# Mutating a minibinder against a putative pre-16S rRNA nuclease

The target is a putative pre-16S rRNA nuclease from Candidatus Doudnabacteria.

Target sequence: MITYNLGRILALDYGTKRIGIAVTDETKTISIPKPYILNAEKEKLNEFVKENEVEEILLGLPLGLSGQETESTKKVREFGAWLKETINLPVRLIDERLTTQEIRRTETNKELIDSLVAQKMLERYLEKIR

Starting binder sequence: SESPEERATRKTRIAEEAVRQLKALNSVESLQAAGSFEAIAFDVENGLYGLADGALDRVRAKVRGVDPRIERIVEDAYRRIRQ

Modelled complex:
């Protein structure tokens, strides 16, 4: 007996201070932004994943505009390894080179930017796999 | 006169009410519309009214002709949030 609401997709925009969060609705159709969490409290992701029945994690990979690796890229890869070991869910890395630039053009609050970036990344992923 | 904080609180409550009403219908289409209003609630709570208006336009268009109960909930929330 298969239903459309088996598991949600979680999108994360990692930062050294804050982690931006978005999650799908039950049908994996709508991307819903959520309040960020502090990086220092990233263990809260374990409970968030359980409470929202998350089955897969998308993690934004901040490459340079030419696709080059940066210090930020390295930190995100380390965070991805932590997710795989600690949360034990599939983690997919998503190129976010242009997503952040679009959001920064229209917003003024840096704390909101993180979750809006996560939302846009998740939205684009859903459009691609539809 | 309504303060920015009172405006955000009022609009958030309208969006959250729409989420509850749509989830109670418990169809694929109503659950999707509820998800849209969860995102709208985040937007208005944070004063992102341009983003909220765009999302409102999209959900109203998407539910047109789908189910009169869904349309009524969405149309009511649309008008009240844009006030």

All structures and binding outcomes here are computed predictions, not measurements.

## Trial 1: Q32F+A39P+F42I+K62E

In the binder's second helix, Q32 rests against target T27 and T29, hydrogen bonding to the latter. A39 grazes target S31, I32, P33 and Q119, while F42 lies against target P33, K34 and L112. K62, in the third helix, brushes target T29.

By the model, the variant is far less likely to bind than the start, and it has no reliable placement. Proline may distort the helix, and phenylalanine cannot make glutamine's hydrogen bond, but the four effects cannot be separated.

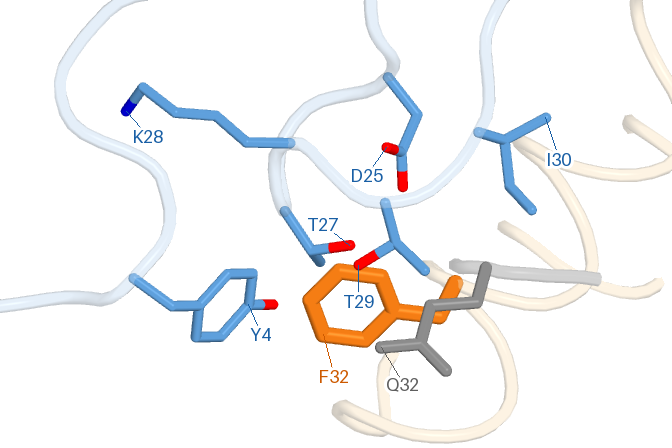
Q32F overlaid on the earlier pose near target T27, T29 and I30, with the old side chain gray, the new one orange and target residues blue. The close-ups each come from a single predicted structure, whose polar contacts are dashed; the text goes by what most predictions agree on, which may be fewer bonds.

## Trial 2: A39Q+F42L+L51A+K62R

Binder A39, F42 and K62 change again, along with third-helix L51, which lightly touches target L116.

Binding becomes much less likely, and the model finds no convincing complex. Glutamine may crowd the space at 39 while the smaller residues at 42 and 51 give up hydrophobic surface.

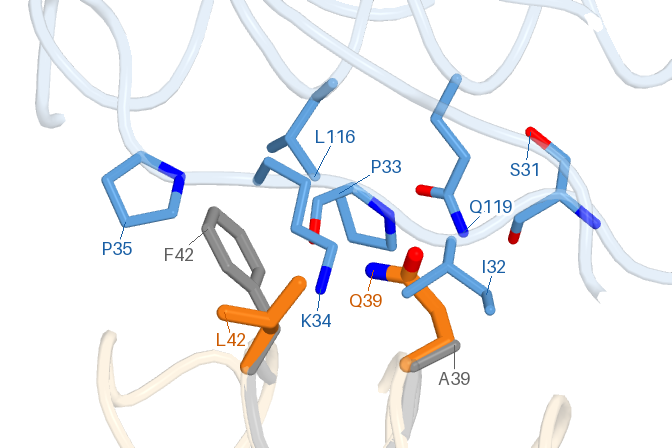
F42L and A39Q overlaid on the earlier pose near target I32, P33, K34 and Q119.

## Trial 3: G35A

Binder G35, in the second helix, makes glancing contact with target D25, I30 and I32.

The model rates this variant less likely to bind. Alanine presses against target D25 and I30, but binder K23 and E38 lose their salt bridges to target E26 and K34, and binder Q32 no longer packs against target T27. The added methyl group probably nudges the helix out of position.

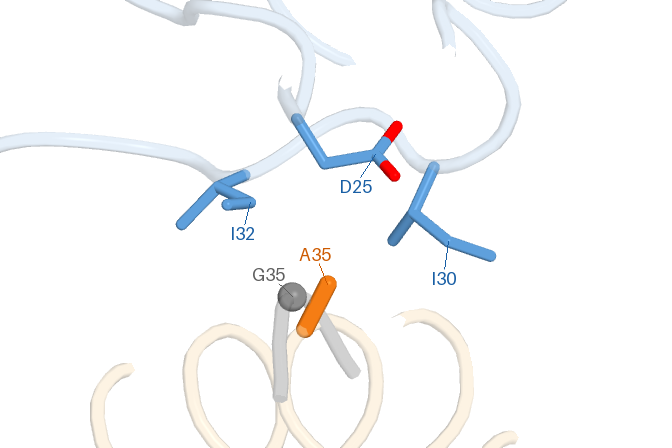
G35A beside target D25, I30 and I32.

## Trial 4: V28T+S36W+F42W+N46Y

All four positions lie in the binder's second helix. V28 contacts target Y4, S36 skims target I30, F42 covers target P33, K34 and L112, and N46 also meets L112.

The predicted chance of binding drops sharply, and no dependable pose emerges. Three larger aromatic side chains may be more than this face can hold.

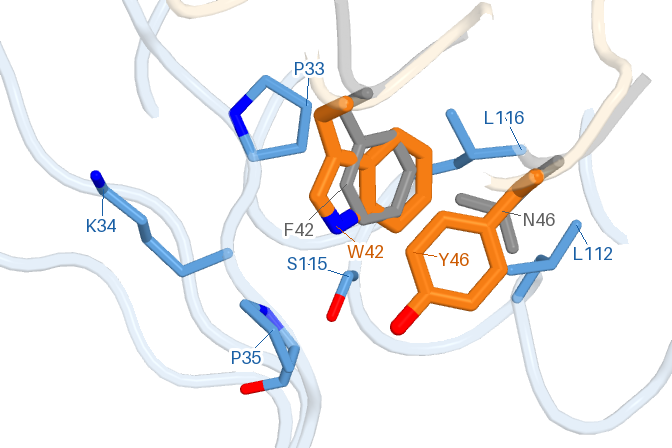
F42W and N46Y near target P33, K34, P35 and L112.

## Trial 5: G35Q+E38K+F42K+L48A

Besides binder G35 and F42, this trial changes E38, which touches target I32 and forms a salt bridge with target K34. It also changes loop residue L48, which sits against target L112 and L116.

This combination is far less likely to bind, by the model, and its placement is uncertain. Plausibly the new lysines repel target K34 while the hydrophobic contacts shrink.

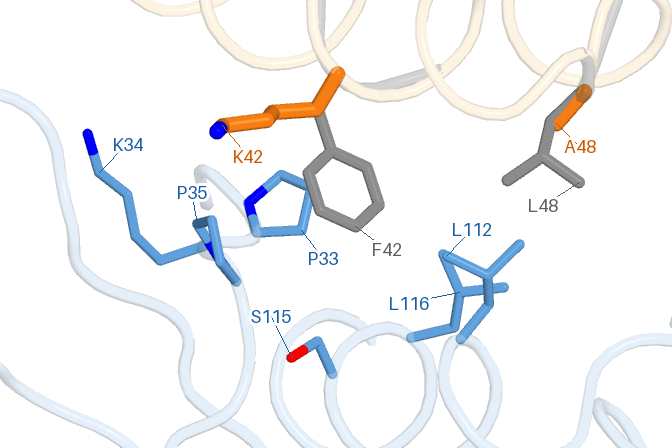
F42K and L48A overlaid on the earlier pose near target K34, L112 and L116.

## Trial 6: K23R+V28S+Q32G+F42V

Binder K23, in the first helix, pairs with target E26. Binder V28 meets target Y4, Q32 meets target T27 and T29, and F42 meets target P33, K34 and L112.

Again the model makes binding much less likely and cannot settle on a complex. Shortening three contacting side chains at once may leave too little to hold the second helix.

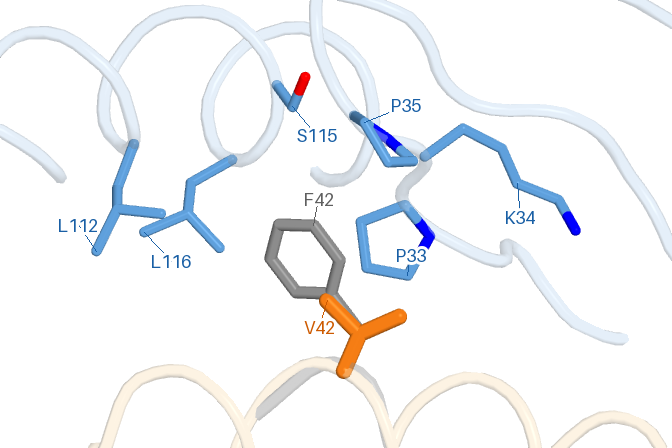
F42V overlaid on the earlier pose near target P33, K34 and L112.

## Trial 7: E45R

Binder E45, in the second helix, has no consistent contact with the target.

The variant is more likely to bind, by the model, and becomes the best design so far. Arginine makes no lasting contact either, so contacts do not explain the gain. The charge reversal may act at longer range or within the binder.

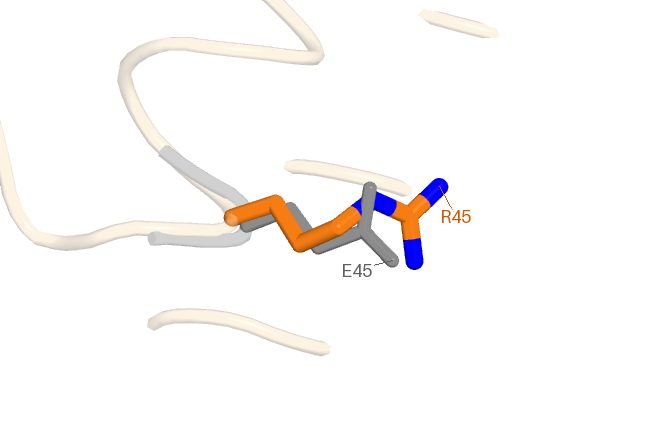
E45R, with no target residue close enough to draw.

## Trial 8: G35A

Binder G35, lightly touching target D25, I30 and I32, now becomes alanine in the design carrying E45R.

Binding is predicted to be less likely than for the best design so far. Alanine packs against all three residues, yet binder K23 again loses its salt bridge to target E26, and binder Q32 its packing against target T27. The repetition suggests that a closer fit here costs contacts elsewhere.

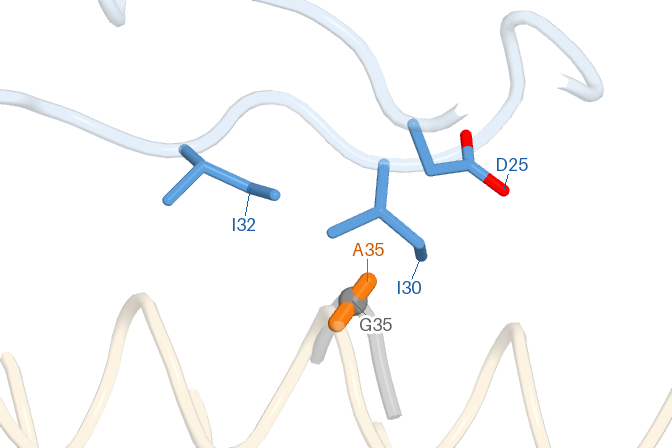
G35A in the E45R design, beside target D25, I30 and I32.

## Trial 9: E38I

Binder E38 lies against target I32 and pairs with target K34.

This single mutation makes binding far less likely in the model, leaving no trustworthy pose. Isoleucine could suit target I32, but it cannot form the salt bridge, which appears to help position the helix.

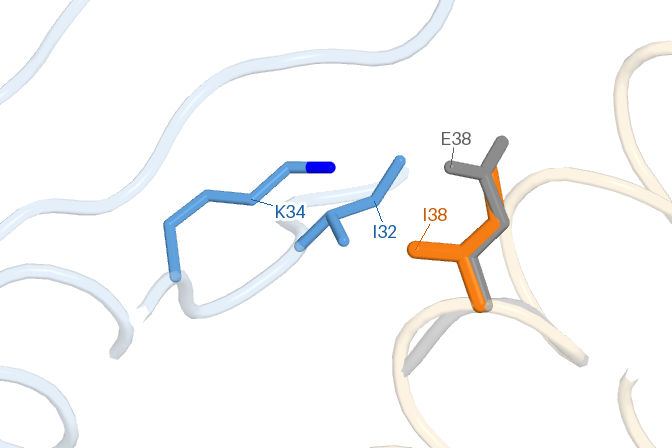
E38I overlaid on the earlier pose beside target I32 and K34.

## Trial 10: L31H+S36V+E38D+L48Y

Binder L31, in the second helix, now just brushes target D25, and S36 skims target I30. Binder E38 pairs with target K34, and L48 contacts target L112 and L116.

The model judges the variant much less likely to bind and gives it no clear placement. Aspartate keeps the charge but may be too short, and tyrosine may fit poorly against the leucines. Neither is tested alone.

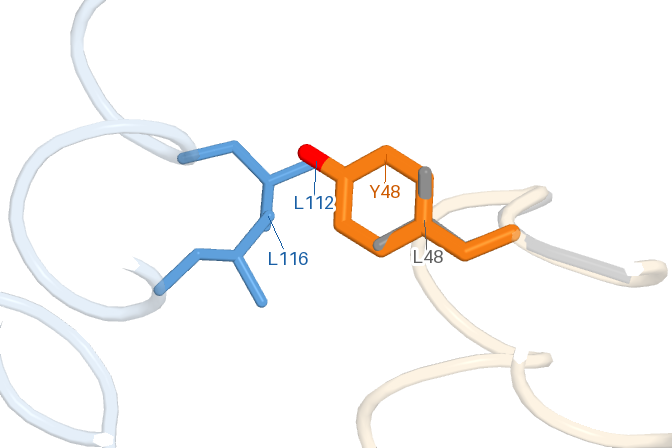
L48Y overlaid on the earlier pose beside target L112 and L116.

## Trial 11: K23R+V28A+D43Y+A61E

Binder K23 pairs with target E26, and V28 now lies against target I2 and Y4. Neither D43, in the second helix, nor A61, in the third, regularly touches the target.

By the model, this variant is far more likely to bind. It becomes the best design so far, keeping E45R.

Binder Y43 packs against target P33 and hydrogen bonds to target Q119. R23 keeps the salt bridge to target E26, although it approaches the like-charged target R8. A28 only grazes target T27, E61 makes no regular contact, and binder L31 gains packing against target E26. Tyrosine's ring and hydroxyl offer an attractive explanation, but the gain belongs to the four mutations together.

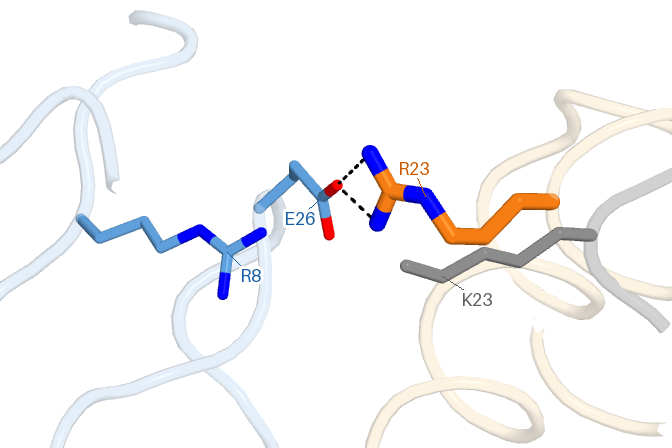
K23R beside target R8 and E26.

## Trial 12: F42M

Binder F42 now spans target P33, K34, P35 and L112.

The modelled likelihood of binding is essentially unchanged, and F42 stays. Methionine keeps the contacts with target P33 to P35 but loses L112. Meanwhile binder N46 gains a backbone hydrogen bond to target N109, and binder L48 packs against that same residue. A flexible hydrophobic chain seems an adequate substitute, perhaps helped by these additions.

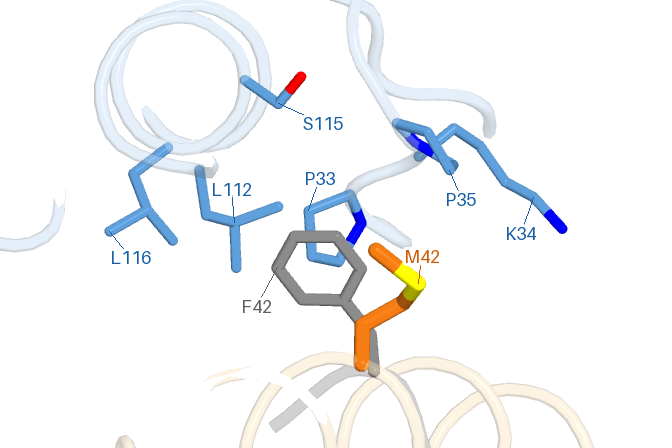
F42M near target P33, K34, P35 and L112.

## Trial 13: E38R

Binder E38, against target I32 and paired with target K34, has its charge reversed.

The model finds binding less likely. Arginine still packs against target I32 but sits near positive target R8 and K34, and binder L31 loses its packing against target E26. As with isoleucine, the missing salt bridge is a likely cause. The contacts do not show why arginine costs less, though the two are tried in different backgrounds.

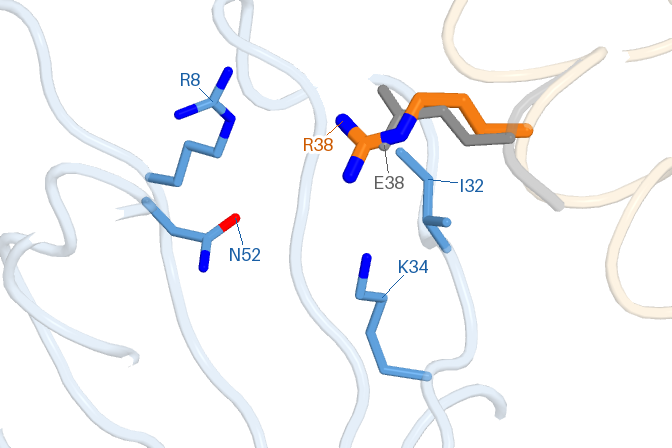
E38R near target R8, I32 and K34.

## Trial 14: S36G+A39T+Y43I+K62R

Binder S36 skims target I30, A39 grazes target S31 to P33 and Q119, and K62 brushes target T29 and I30. Binder Y43 engages target P33 and Q119.

The result is much less likely to bind, according to the model. G36 still skims target I30, while T39 and R62 pack against target P33 and I30 respectively. However, I43 has no lasting contact, and binder Q32 and F42 lose packing against target T27 and P35. This fits a role for Y43 without isolating it.

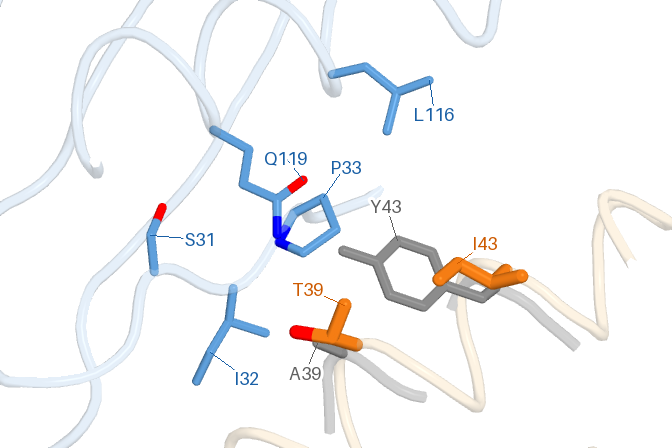
A39T and Y43I near target I32, P33 and Q119.

## Trial 15: V19A

Binder V19, in the first helix, makes no sustained contact with the target.

The variant is about as likely to bind, by the model, and is not kept. Alanine also stays clear of the target, which probably explains the indifference.

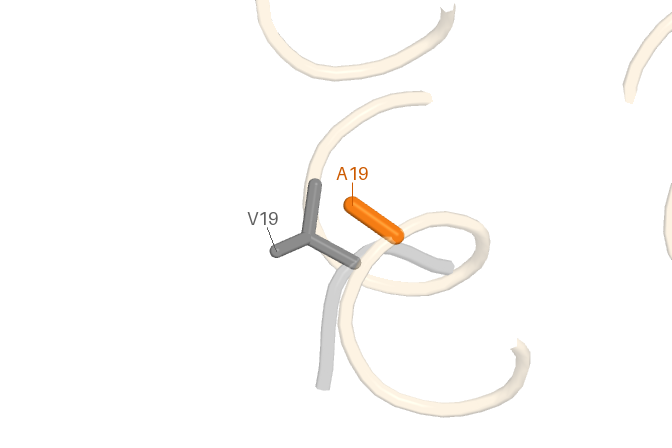
V19A, with no target residue close enough to draw.

## Trial 16: Q32D+E38K+F42Y+L48Y

Binder Q32 now hydrogen bonds to both target T27 and T29, and E38 pairs with target K34. Binder F42 covers target P33 to P35 and L112, and L48 meets target L112 and L116.

Predicted binding becomes far less likely, with no credible pose. Lysine at 38 probably contributes, given the single mutations there, but all four changes alter established contacts.

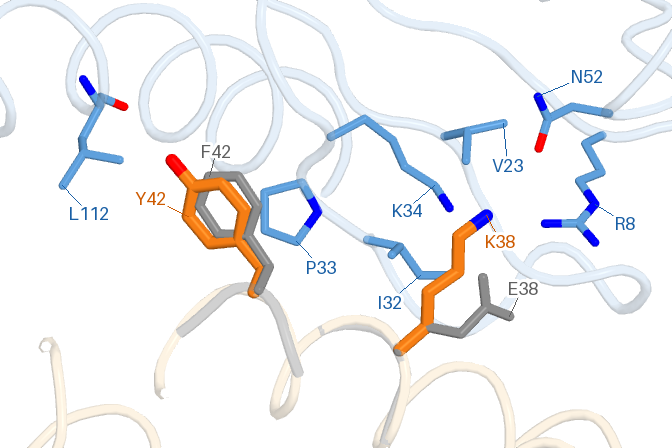
F42Y and E38K overlaid on the earlier pose near target R8, I32, P33 and K34.

## Trial 17: E16R

Binder E16, in the first helix, has no regular partner on the target.

The model sees binding as about equally likely, so E16 stays. Arginine finds no partner either. Evidently the benefit of E45R does not extend to every such charge reversal.

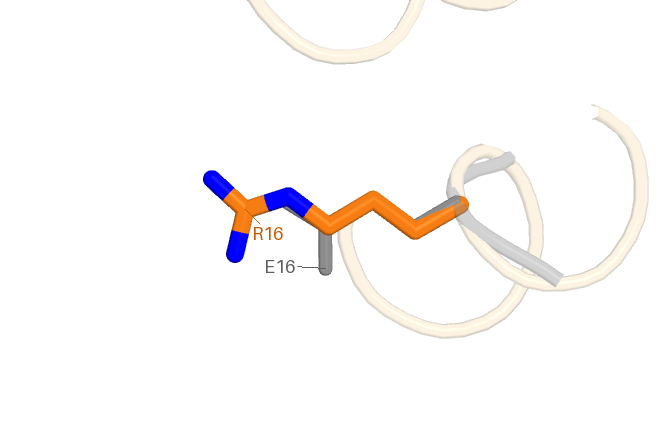
E16R, with no target residue close enough to draw.

## Trial 18: F42H

Binder F42, lying across target P33, K34, P35 and L112, becomes histidine.

By the model, this makes binding less likely. Histidine keeps target P33 and K34 but loses P35 and L112. Since methionine is tolerated, hydrophobic reach probably matters more than having a ring.

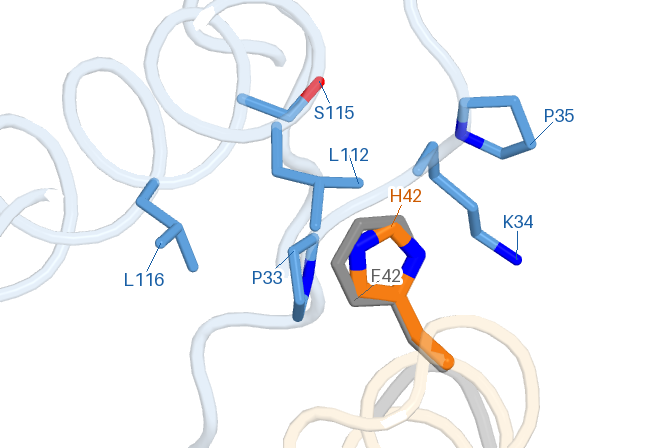
F42H near target P33, K34, P35 and L112.

## What the target wants from a binder

The best design overall comes from trial 11 and carries K23R+V28A+D43Y+E45R+A61E. The model places it confidently and rates it far more likely to bind than the start.

Final binder sequence: SESPEERATRKTRIAEEAVRQLRALNSAESLQAAGSFEAIAFYVRNGLYGLADGALDRVREKVRGVDPRIERIVEDAYRRIRQ

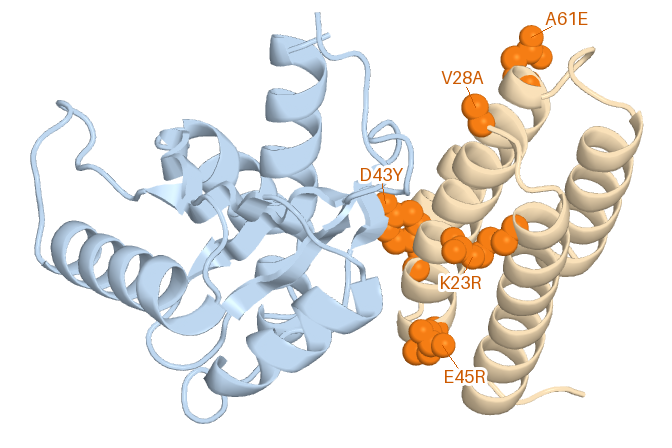
The final complex, with the target pale blue, the binder pale orange and side chains that differ from the start as orange spheres.

The predictions favor an interface carried mainly by the binder's second helix. Single mutations support glycine at binder position 35, close to target D25, I30 and I32, and glutamate at 38, facing target K34. They also support phenylalanine or methionine at 42, over target P33 to P35, and arginine at 45, although it has no steady partner.

Other preferences rest on predicted contacts and combined mutations. These are a positive residue at binder position 23 for target E26, glutamine at 32 for target T27 and T29, and tyrosine at 43 for target P33 and Q119. Binder L31 adds packing against target E26, while binder N46, L48 and L51 cover target L112 and L116.

The predictions argue against even a methyl group at binder position 35, loss of the negative charge at 38, histidine at 42, and replacing several of the main contacting side chains at once.